Supplementary note: sequential substitutions in a nanobody directed at a carrier domain from Actinopolyspora erythraea

Target, carrier domain-containing protein from Actinopolyspora erythraea (possibly one domain of a longer chain): MPPEPVEDATPGPMAGQDRESLEREIISLYANELDYPEEIVTADADLEADLGMESMERTDLFLQVAEKYDITEQVKGMEVRNYPTIGDIAALVAEHVT
Starting binder, a nanobody (VHH) of 122 residues: QVQLQESGGGLVQAGGSLRLSCAKSGRTRGVSNMGWFRQAPGKEREFVAAIRLSDGSTNYADSVKGRFTILRDKGMNTAYLQMNSLEPEDTAVYYCAAIYYLRTSGVRIPFWGQGTQVTVSS

Co-folded model of the target and the binder:
């Protein structure tokens, strides 16, 4: 039953954006802001335990992502601790982009 | 990316001493350890010594324990390898490494310097 979801198949309203591309954009944003090589900023690396981000940094970058994708209202009230990796953040963004 | 510059290599007689230096610069955030590896002709690169930058704890290969000491400066941008009681078998190219450690996966990702030759003559 697991989906291979598929798809991809979002050819209609959005021009080709997919979860992997979104993930790479967010990885680049984090790597650049943290001054880390992109090689070590992976979607499954823990932002705190692996990448050493403090609570304020995690919140600040989370908000920067929300502003970049214009989802600030949609994620209002969410707690950054529930999204410990870039993969988690990308999934959240993908749920809310228009 | 992190940049590494080694220095201090050279020719030394058996029983002598040499100190290697390695400075990191550029994008250095997140480097957890600095270390030294070496590669003799015809052999694989092997671990020599490492120091954790946060607390100074050290690790050594058995072949160099008691003879080599790894040190760091207070700025945590430079590691040194003090090599005493050198033997001809220590002859190798010595490479500095900056090591990123991803704790949750256990993955270590090394970035290497260009290497400096150490030659120990008998």

Residues were numbered sequentially along each chain as shown, not by an antibody scheme. Structures and changes in binding alike were computed, and none was confirmed by measurement.

The target site combined helical residues (L34, E38, E39, I40, A49, D50, L51, E57) with loop residues (D35, Y36, P37, A45, D46, G52). It was therefore rich in acidic side chains, interspersed with hydrophobic ones. In the starting model, two CDR1 arginines of the binder faced this acidity: R27 formed a salt bridge with target D35, and R29 formed one with target E57 while resting against L34 and Y36. In CDR3, binder Y100 contacted target P37 and I40, I109 contacted I40, and F111 contacted P37. Binder L102, R103 and T104 gathered around target D50. Each candidate below was built from the parent sequence, meaning the best design at that point, and was compared with it.

The first candidate carried the swaps R29L and R103Y. In the parent sequence, R29 held the salt bridge to target E57 and the contacts with L34 and Y36, while the backbone of R103 hydrogen-bonded to D50. Binding of the target by this binder after R29L and R103Y was predicted to deteriorate, and the parent sequence was kept. Neither new residue was placed reliably. Leucine has no charge with which to answer E57, which may have contributed, but the two swaps were not separated.

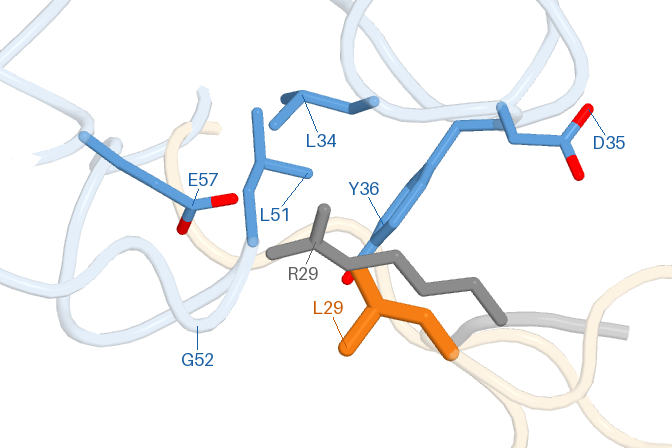
Close-up of R29L, with the old side chain in gray, the new one in orange and target residues, including L34, Y36 and E57, in blue. Throughout, dashed lines are the polar contacts of just the one model drawn; the description keeps to bonds found in a majority of the models.

The next candidate combined Y101R and F111L. Y101 made only marginal contact with target D50, whereas F111 lay against P37. The predicted effect of the pair on binding, judged against the parent sequence, was a reduction, and the pair was not carried forward. The model gave no dependable position for either replacement. Loss of the aromatic ring at position 111 is a plausible cause, though Y101R cannot be excluded.

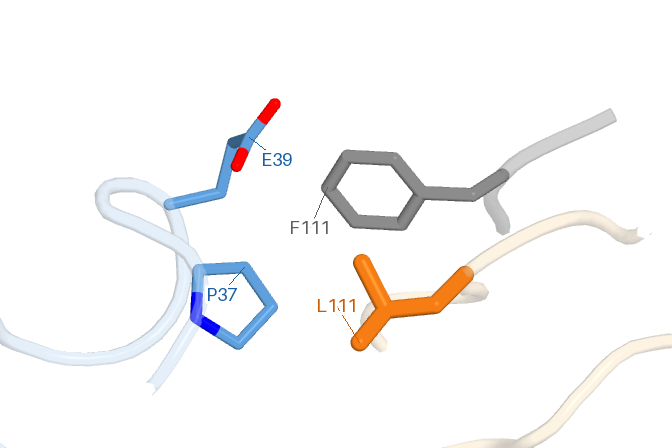
Close-up of F111L near target residues P37 and E39.

I109Y and P110G were then tested together. I109 made hydrophobic contact with target I40; P110 had no lasting contact with the target. Should the binder carry both swaps, its affinity for the target was predicted to fall, so the parent sequence stood. The new residues could not be located with confidence. The larger, more polar tyrosine may have fitted less well beside I40, but the glycine may also have mattered.

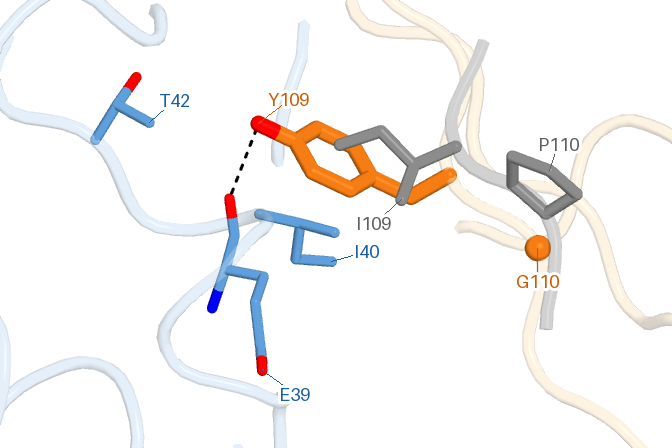
Close-up of I109Y and P110G near target residues E39, I40 and T42.

R103P was examined alone. R103 touched the target only through its backbone hydrogen bond to D50. Looking at R103P, the predicted binding verdict was favorable, and the swap was adopted into the parent sequence. P103 lost that hydrogen bond but rested against D50. Elsewhere, the R29 side chain gained a hydrogen bond to the backbone of target G52 and Y100 reached Y36, while the salt bridge from R27 to D35 disappeared. The compact, nonpolar proline may have suited this spot better than a long charged chain.

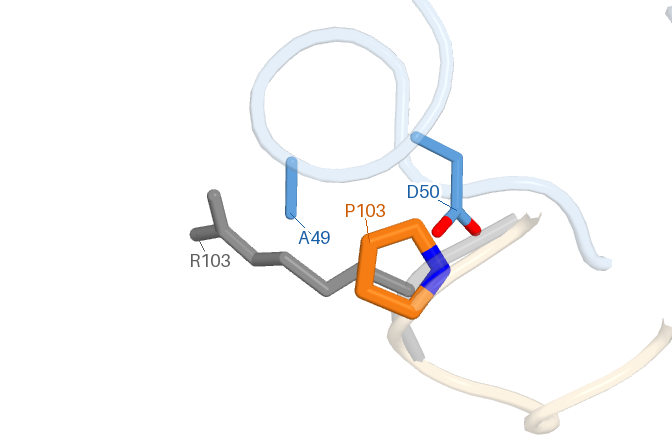
Close-up of R103P near target residues A49 and D50.

T28Y and R29K followed as a pair. T28 only grazed target D35. R29 now contacted L34, D35 and Y36, shared a backbone-to-backbone hydrogen bond with D35, and used its side chain to reach the backbone of G52 and the charge of E57. For the T28Y and R29K variant, binding was expected to be far weaker than the parent sequence's, and the parent was unchanged. Neither new side chain had a trustworthy placement. Lysine keeps the positive charge but lacks arginine's broad guanidinium group, so charge alone may not have been enough; the contribution of T28Y remained unknown.

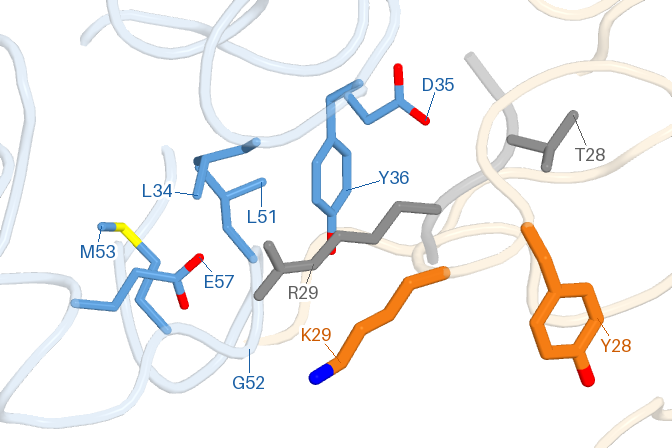
Close-up of R29K and T28Y near target residues D35, Y36, G52 and E57.

Y100Q was a single swap. Y100 lay against target Y36, P37 and I40. Binding of the target by this binder after Y100Q was predicted to deteriorate greatly, and the parent sequence was retained. Q100 had no well-defined position. Glutamine is polar and has no aromatic ring, which probably made it a poor substitute on this largely hydrophobic surface.

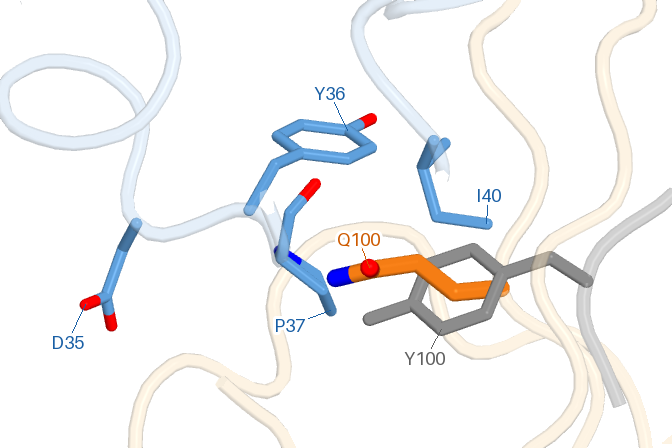
Close-up of Y100Q near target residues Y36, P37 and I40.

I109K, also a single swap, replaced the isoleucine in contact with target I40. Its predicted effect on binding, judged against the parent sequence, was a reduction, and it was dropped. K109 still touched I40, and the salt bridge between binder R27 and target D35 even returned. The likely cost was a charged side chain in a hydrophobic contact, which the regained salt bridge did not appear to offset.

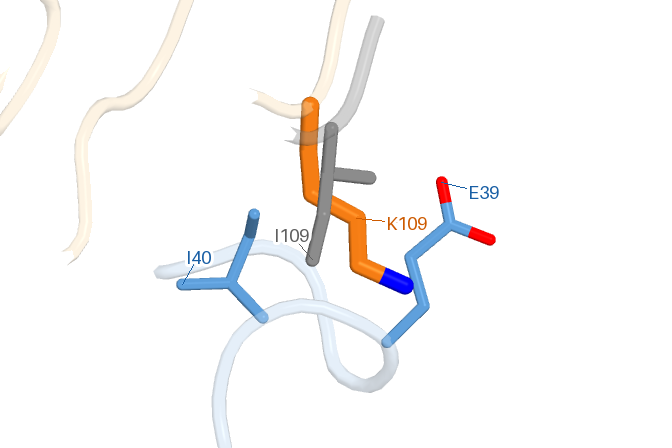
Close-up of I109K near target residues E39 and I40.

Y100R and P103E were introduced together, altering the residue against target Y36, P37 and I40 and the proline against D50. Should the binder carry both, its affinity for the target was predicted to fall sharply; the parent sequence was left as it was. Both replacements lacked a reliable pose. Glutamate near D50 would bring like charges together, and arginine would remove the aromatic ring at position 100, but the shares of the two could not be divided.

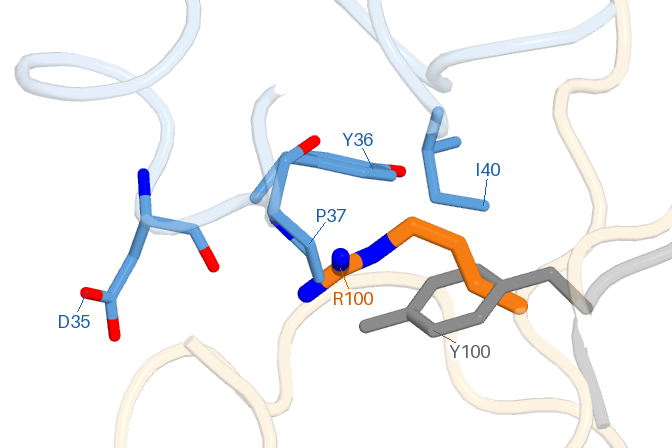
Close-up of Y100R near target residues D35, Y36, P37 and I40.

R27K and T104S made up the next candidate. R27 hydrogen-bonded to target N32 and to the backbone of Y36, and also contacted N32, D35, Y36 and P37. T104 hydrogen-bonded to D50 through both its backbone and its side chain. Looking at R27K with T104S, the predicted binding verdict was favorable, and both swaps entered the parent sequence. K27 kept the hydrogen bond to N32 and most of its other contacts, and S104 kept both hydrogen bonds to D50. Since nothing was visibly gained, the contacts did not explain the improvement.

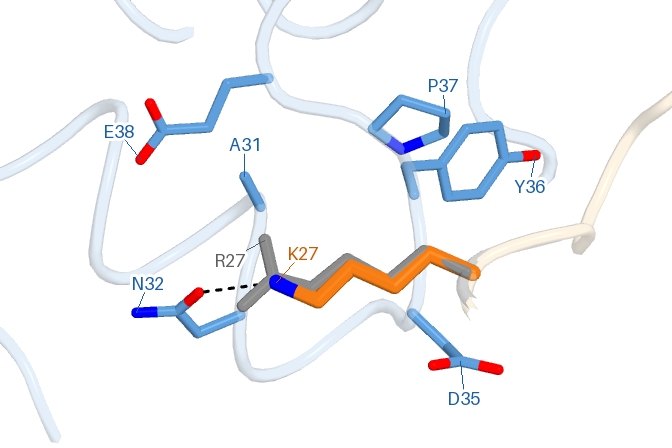
Close-up of R27K near target residues N32, D35, Y36 and P37.

L102F and F111I were paired next. L102 contacted target D50, and F111 contacted P37, E39 and I40. For this variant, binding was expected to be weaker than the parent sequence's, and neither swap was kept. F102 reached I40 as well as D50, but I111 no longer touched P37. K27 also lost its contact with Y36, and R29 its backbone hydrogen bond with D35. The missing ring at position 111 may have outweighed the gain at 102, although this candidate could not prove it.

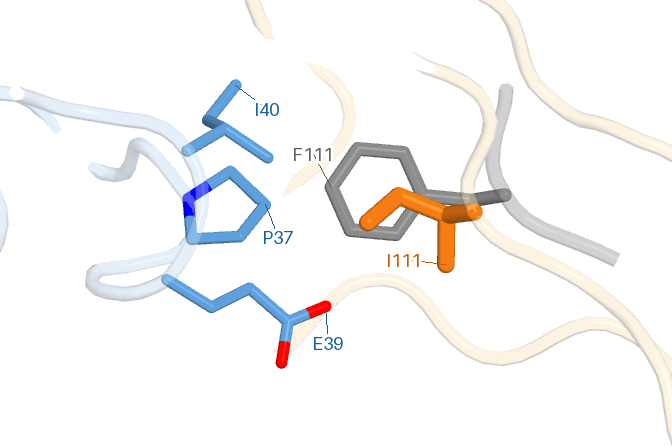
Close-up of F111I near target residues P37, E39 and I40.

L102F was tried again, this time with G26R. G26 lay at the margin of target D35, and L102 contacted D50. Binding of the target by this binder after G26R and L102F was predicted to improve, and both swaps were carried forward. R26 formed a salt bridge with D35, and F102 contacted I40 and D50. The side chain of R29 gained a hydrogen bond to the backbone of L51, while some contacts of K27 and R29 with D35 and Y36 were lost. An added positive charge beside an acidic residue is a reasonable explanation, but credit was shared with the phenylalanine.

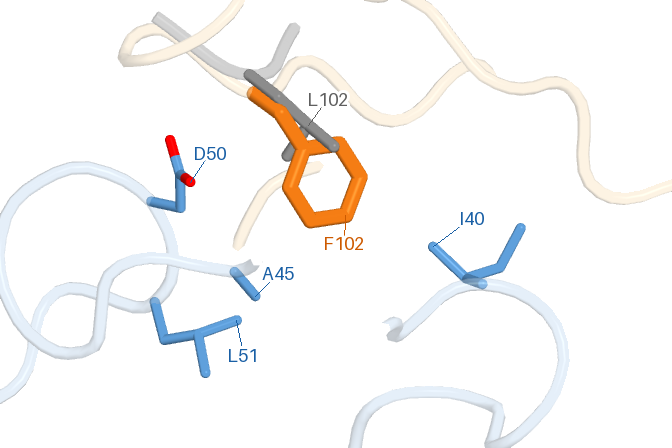
Close-up of L102F near target residues I40, A45, D50 and L51.

R29E and F111I were combined. R29 contacted target Y36, hydrogen-bonded to the backbone of L51 and formed the salt bridge with E57; F111 contacted P37, E39 and I40. The predicted effect on binding, judged against the parent sequence, was a large reduction, and the parent remained in place. No convincing placement emerged for either residue. Reversing the charge opposite E57 would replace attraction with repulsion, though F111I may have added to the loss.

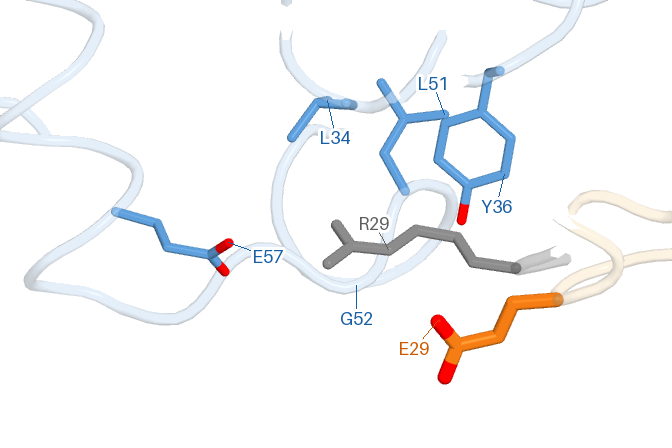
Close-up of R29E near target residues Y36, L51 and E57.

Y100R and P103D were made together, at the tyrosine over target Y36, P37 and I40 and the proline against D50. Should the binder carry both, its affinity for the target was predicted to fall sharply, and the parent sequence was not altered. The positions of R100 and D103 were both uncertain. An aspartate set near target D50 would be expected to repel it, but the loss of the tyrosine was an equally open explanation.

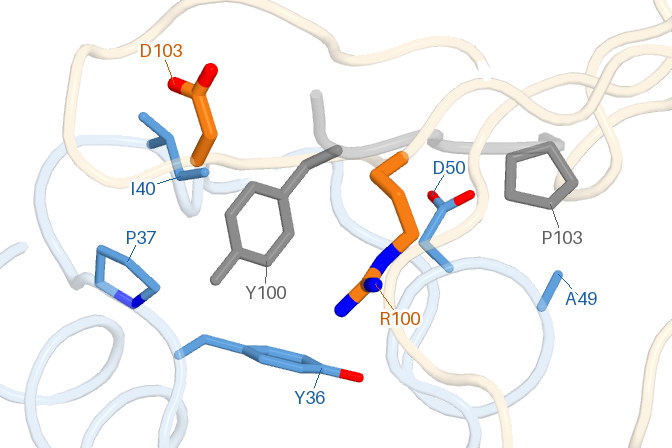
Close-up of Y100R and P103D near target residues Y36, P37, I40 and D50.

R26K and F102Y were then swapped in. R26 both contacted and formed a salt bridge with target D35, and F102 contacted I40 and D50. Looking at the pair, the predicted binding verdict was neutral, and the parent sequence was kept. K26 preserved the salt bridge. Y102 hydrogen-bonded through its side chain to the backbone of I40 and contacted A45, D50 and L51, while P103 gained A49. The retained charge and aromatic ring may account for the similar result.

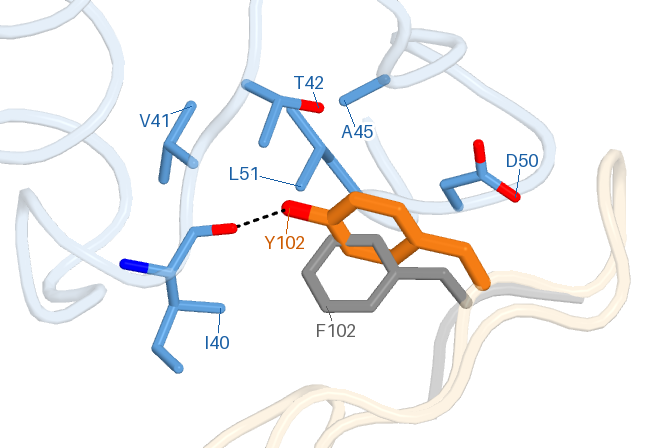
Close-up of F102Y near target residues I40, A45, D50 and L51.

Y100H and S104A came as a pair. Y100 contacted target Y36, P37 and I40, and S104 held D50 by backbone and side-chain hydrogen bonds. For this variant, binding was expected to be far weaker than the parent sequence's, and it was discarded. Neither replacement could be positioned with confidence. Alanine cannot make the side-chain hydrogen bond, and histidine is smaller and more polar than tyrosine; either could have contributed.

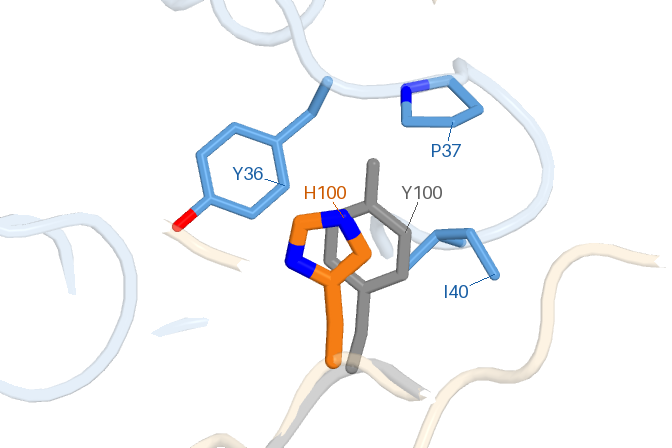
Close-up of Y100H near target residues Y36, P37 and I40.

R29E was next examined alone, replacing the arginine that contacted target Y36, the backbone of L51 and E57. Binding of the target by this binder after R29E was predicted to deteriorate greatly, so R29 was retained. E29 made only glancing contact with Y36, and a new contact between binder V2 and target P37 did not compensate. With no second swap involved, the loss could be assigned to this position, most likely through charge repulsion with E57.

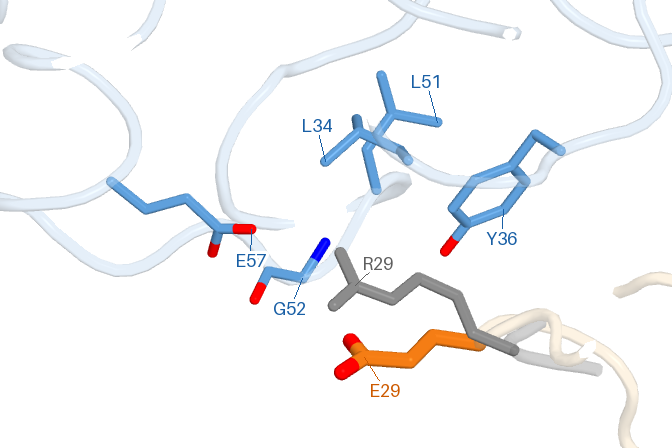
Close-up of R29E alone near target residues Y36, L51 and E57.

R29Y and P103V were tested together, affecting the same arginine and the proline against target D50. The predicted effect on binding, judged against the parent sequence, was a large reduction, and neither was adopted. Y29 grazed Y36 without the salt bridge to E57, V103 formed a backbone hydrogen bond to D50, and F111 lost I40. The missing positive charge at position 29 was a likely contributor, with the part played by P103V unresolved.

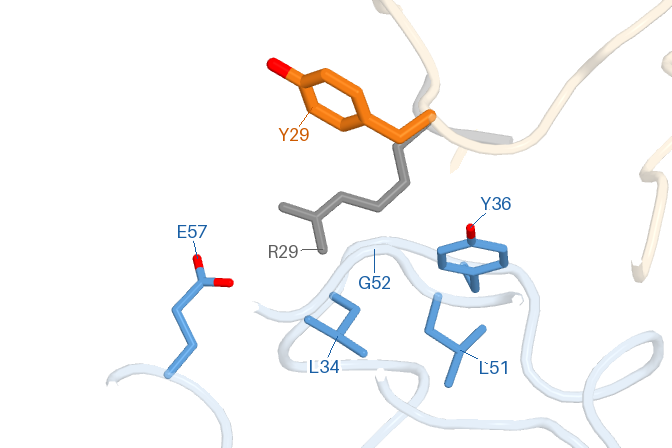
Close-up of R29Y near target residues Y36, L51 and E57.

Y100W and S104I were combined, at the tyrosine over target Y36, P37 and I40 and the serine hydrogen-bonded to D50. Should the binder carry both, its affinity for the target was predicted to fall sharply, and the parent sequence persisted. W100 kept all three contacts. I104 touched D46, A49 and D50 and kept the backbone hydrogen bond, but not the side-chain one. F102 gained Y36 and L51, V2 gained P37, P103 lost D50 and F111 lost I40. The lost serine hydroxyl may have mattered, though the bulkier tryptophan was not cleared.

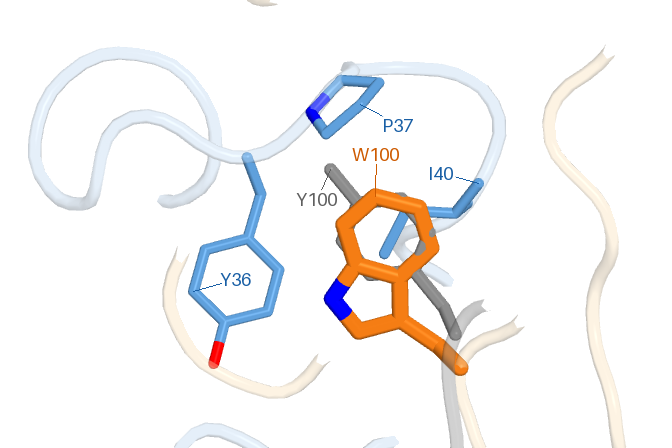
Close-up of Y100W near target residues Y36, P37 and I40.

Y101P and S104P were also paired. Y101 had no stable contact with the target, while S104 made its two hydrogen bonds to D50. Looking at the two swaps, the predicted binding verdict was strongly unfavorable, and the parent sequence was unchanged. Neither proline was placed dependably. Proline has no hydroxyl to replace that of serine, a probable factor, but the effect of Y101P was not isolated.

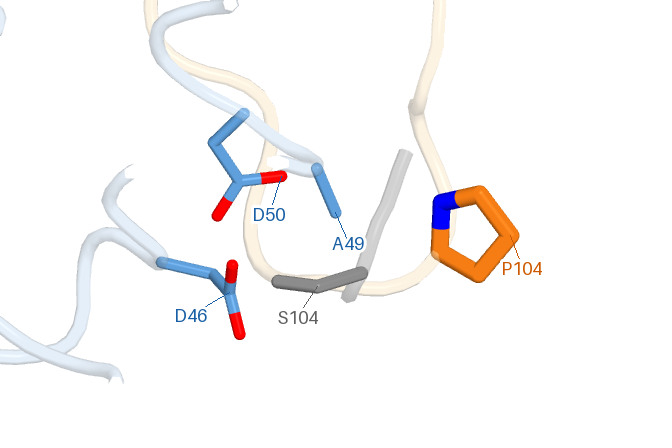
Close-up of S104P near target residues D46, A49 and D50.

The best design overall carried G26R, R27K, L102F, R103P and T104S relative to the starting binder: QVQLQESGGGLVQAGGSLRLSCAKSRKTRGVSNMGWFRQAPGKEREFVAAIRLSDGSTNYADSVKGRFTILRDKGMNTAYLQMNSLEPEDTAVYYCAAIYYFPSSGVRIPFWGQGTQVTVSS

Its binding was predicted to be far stronger than that of the starting design, with moderate confidence in the modelled interface. Besides the contacts already described, framework residue Q1 touched target P37 and hydrogen-bonded through its side chain to the backbone of E38.

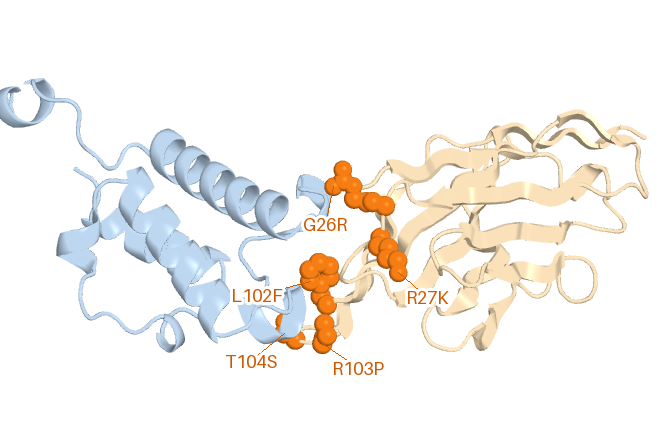
The whole final complex, with the target in pale blue, the binder in pale orange and the side chains that differ from the start as orange spheres.

Taken together, the predictions favored a binder that met this target's acidic residues with positive charge and its hydrophobic residues with aromatic or aliphatic side chains. Position 29 favored arginine, opposite target E57: glutamate alone was strongly unfavorable, and leucine, lysine and tyrosine each appeared in losing pairs. At position 26, arginine or lysine could pair with D35, although both were tested only alongside other swaps. Lysine at position 27 was accepted within a favorable pair.

In CDR3, position 100 favored tyrosine against Y36, P37 and I40. Glutamine alone was strongly unfavorable, and arginine, histidine and tryptophan never appeared in a successful pair. Position 109 favored isoleucine over lysine, and tyrosine fared no better in its pair. Phenylalanine at 111 seemed worth keeping, since leucine and isoleucine occurred only in losing pairs. An aromatic residue at 102 was compatible with strong predicted binding, but its own effect was never isolated.

Around target D50, proline at 103 was supported by a single-swap result, and acidic residues there were best avoided. A small hydroxyl-bearing residue at 104, serine or threonine, could hydrogen-bond to D50; alanine, isoleucine and proline all came in strongly unfavorable pairs. The clearest cautions were against negative charge facing E57 and against replacing Y100 with a polar, non-aromatic side chain. Contacts alone were an incomplete guide, since I109K kept its contact and still lost predicted affinity.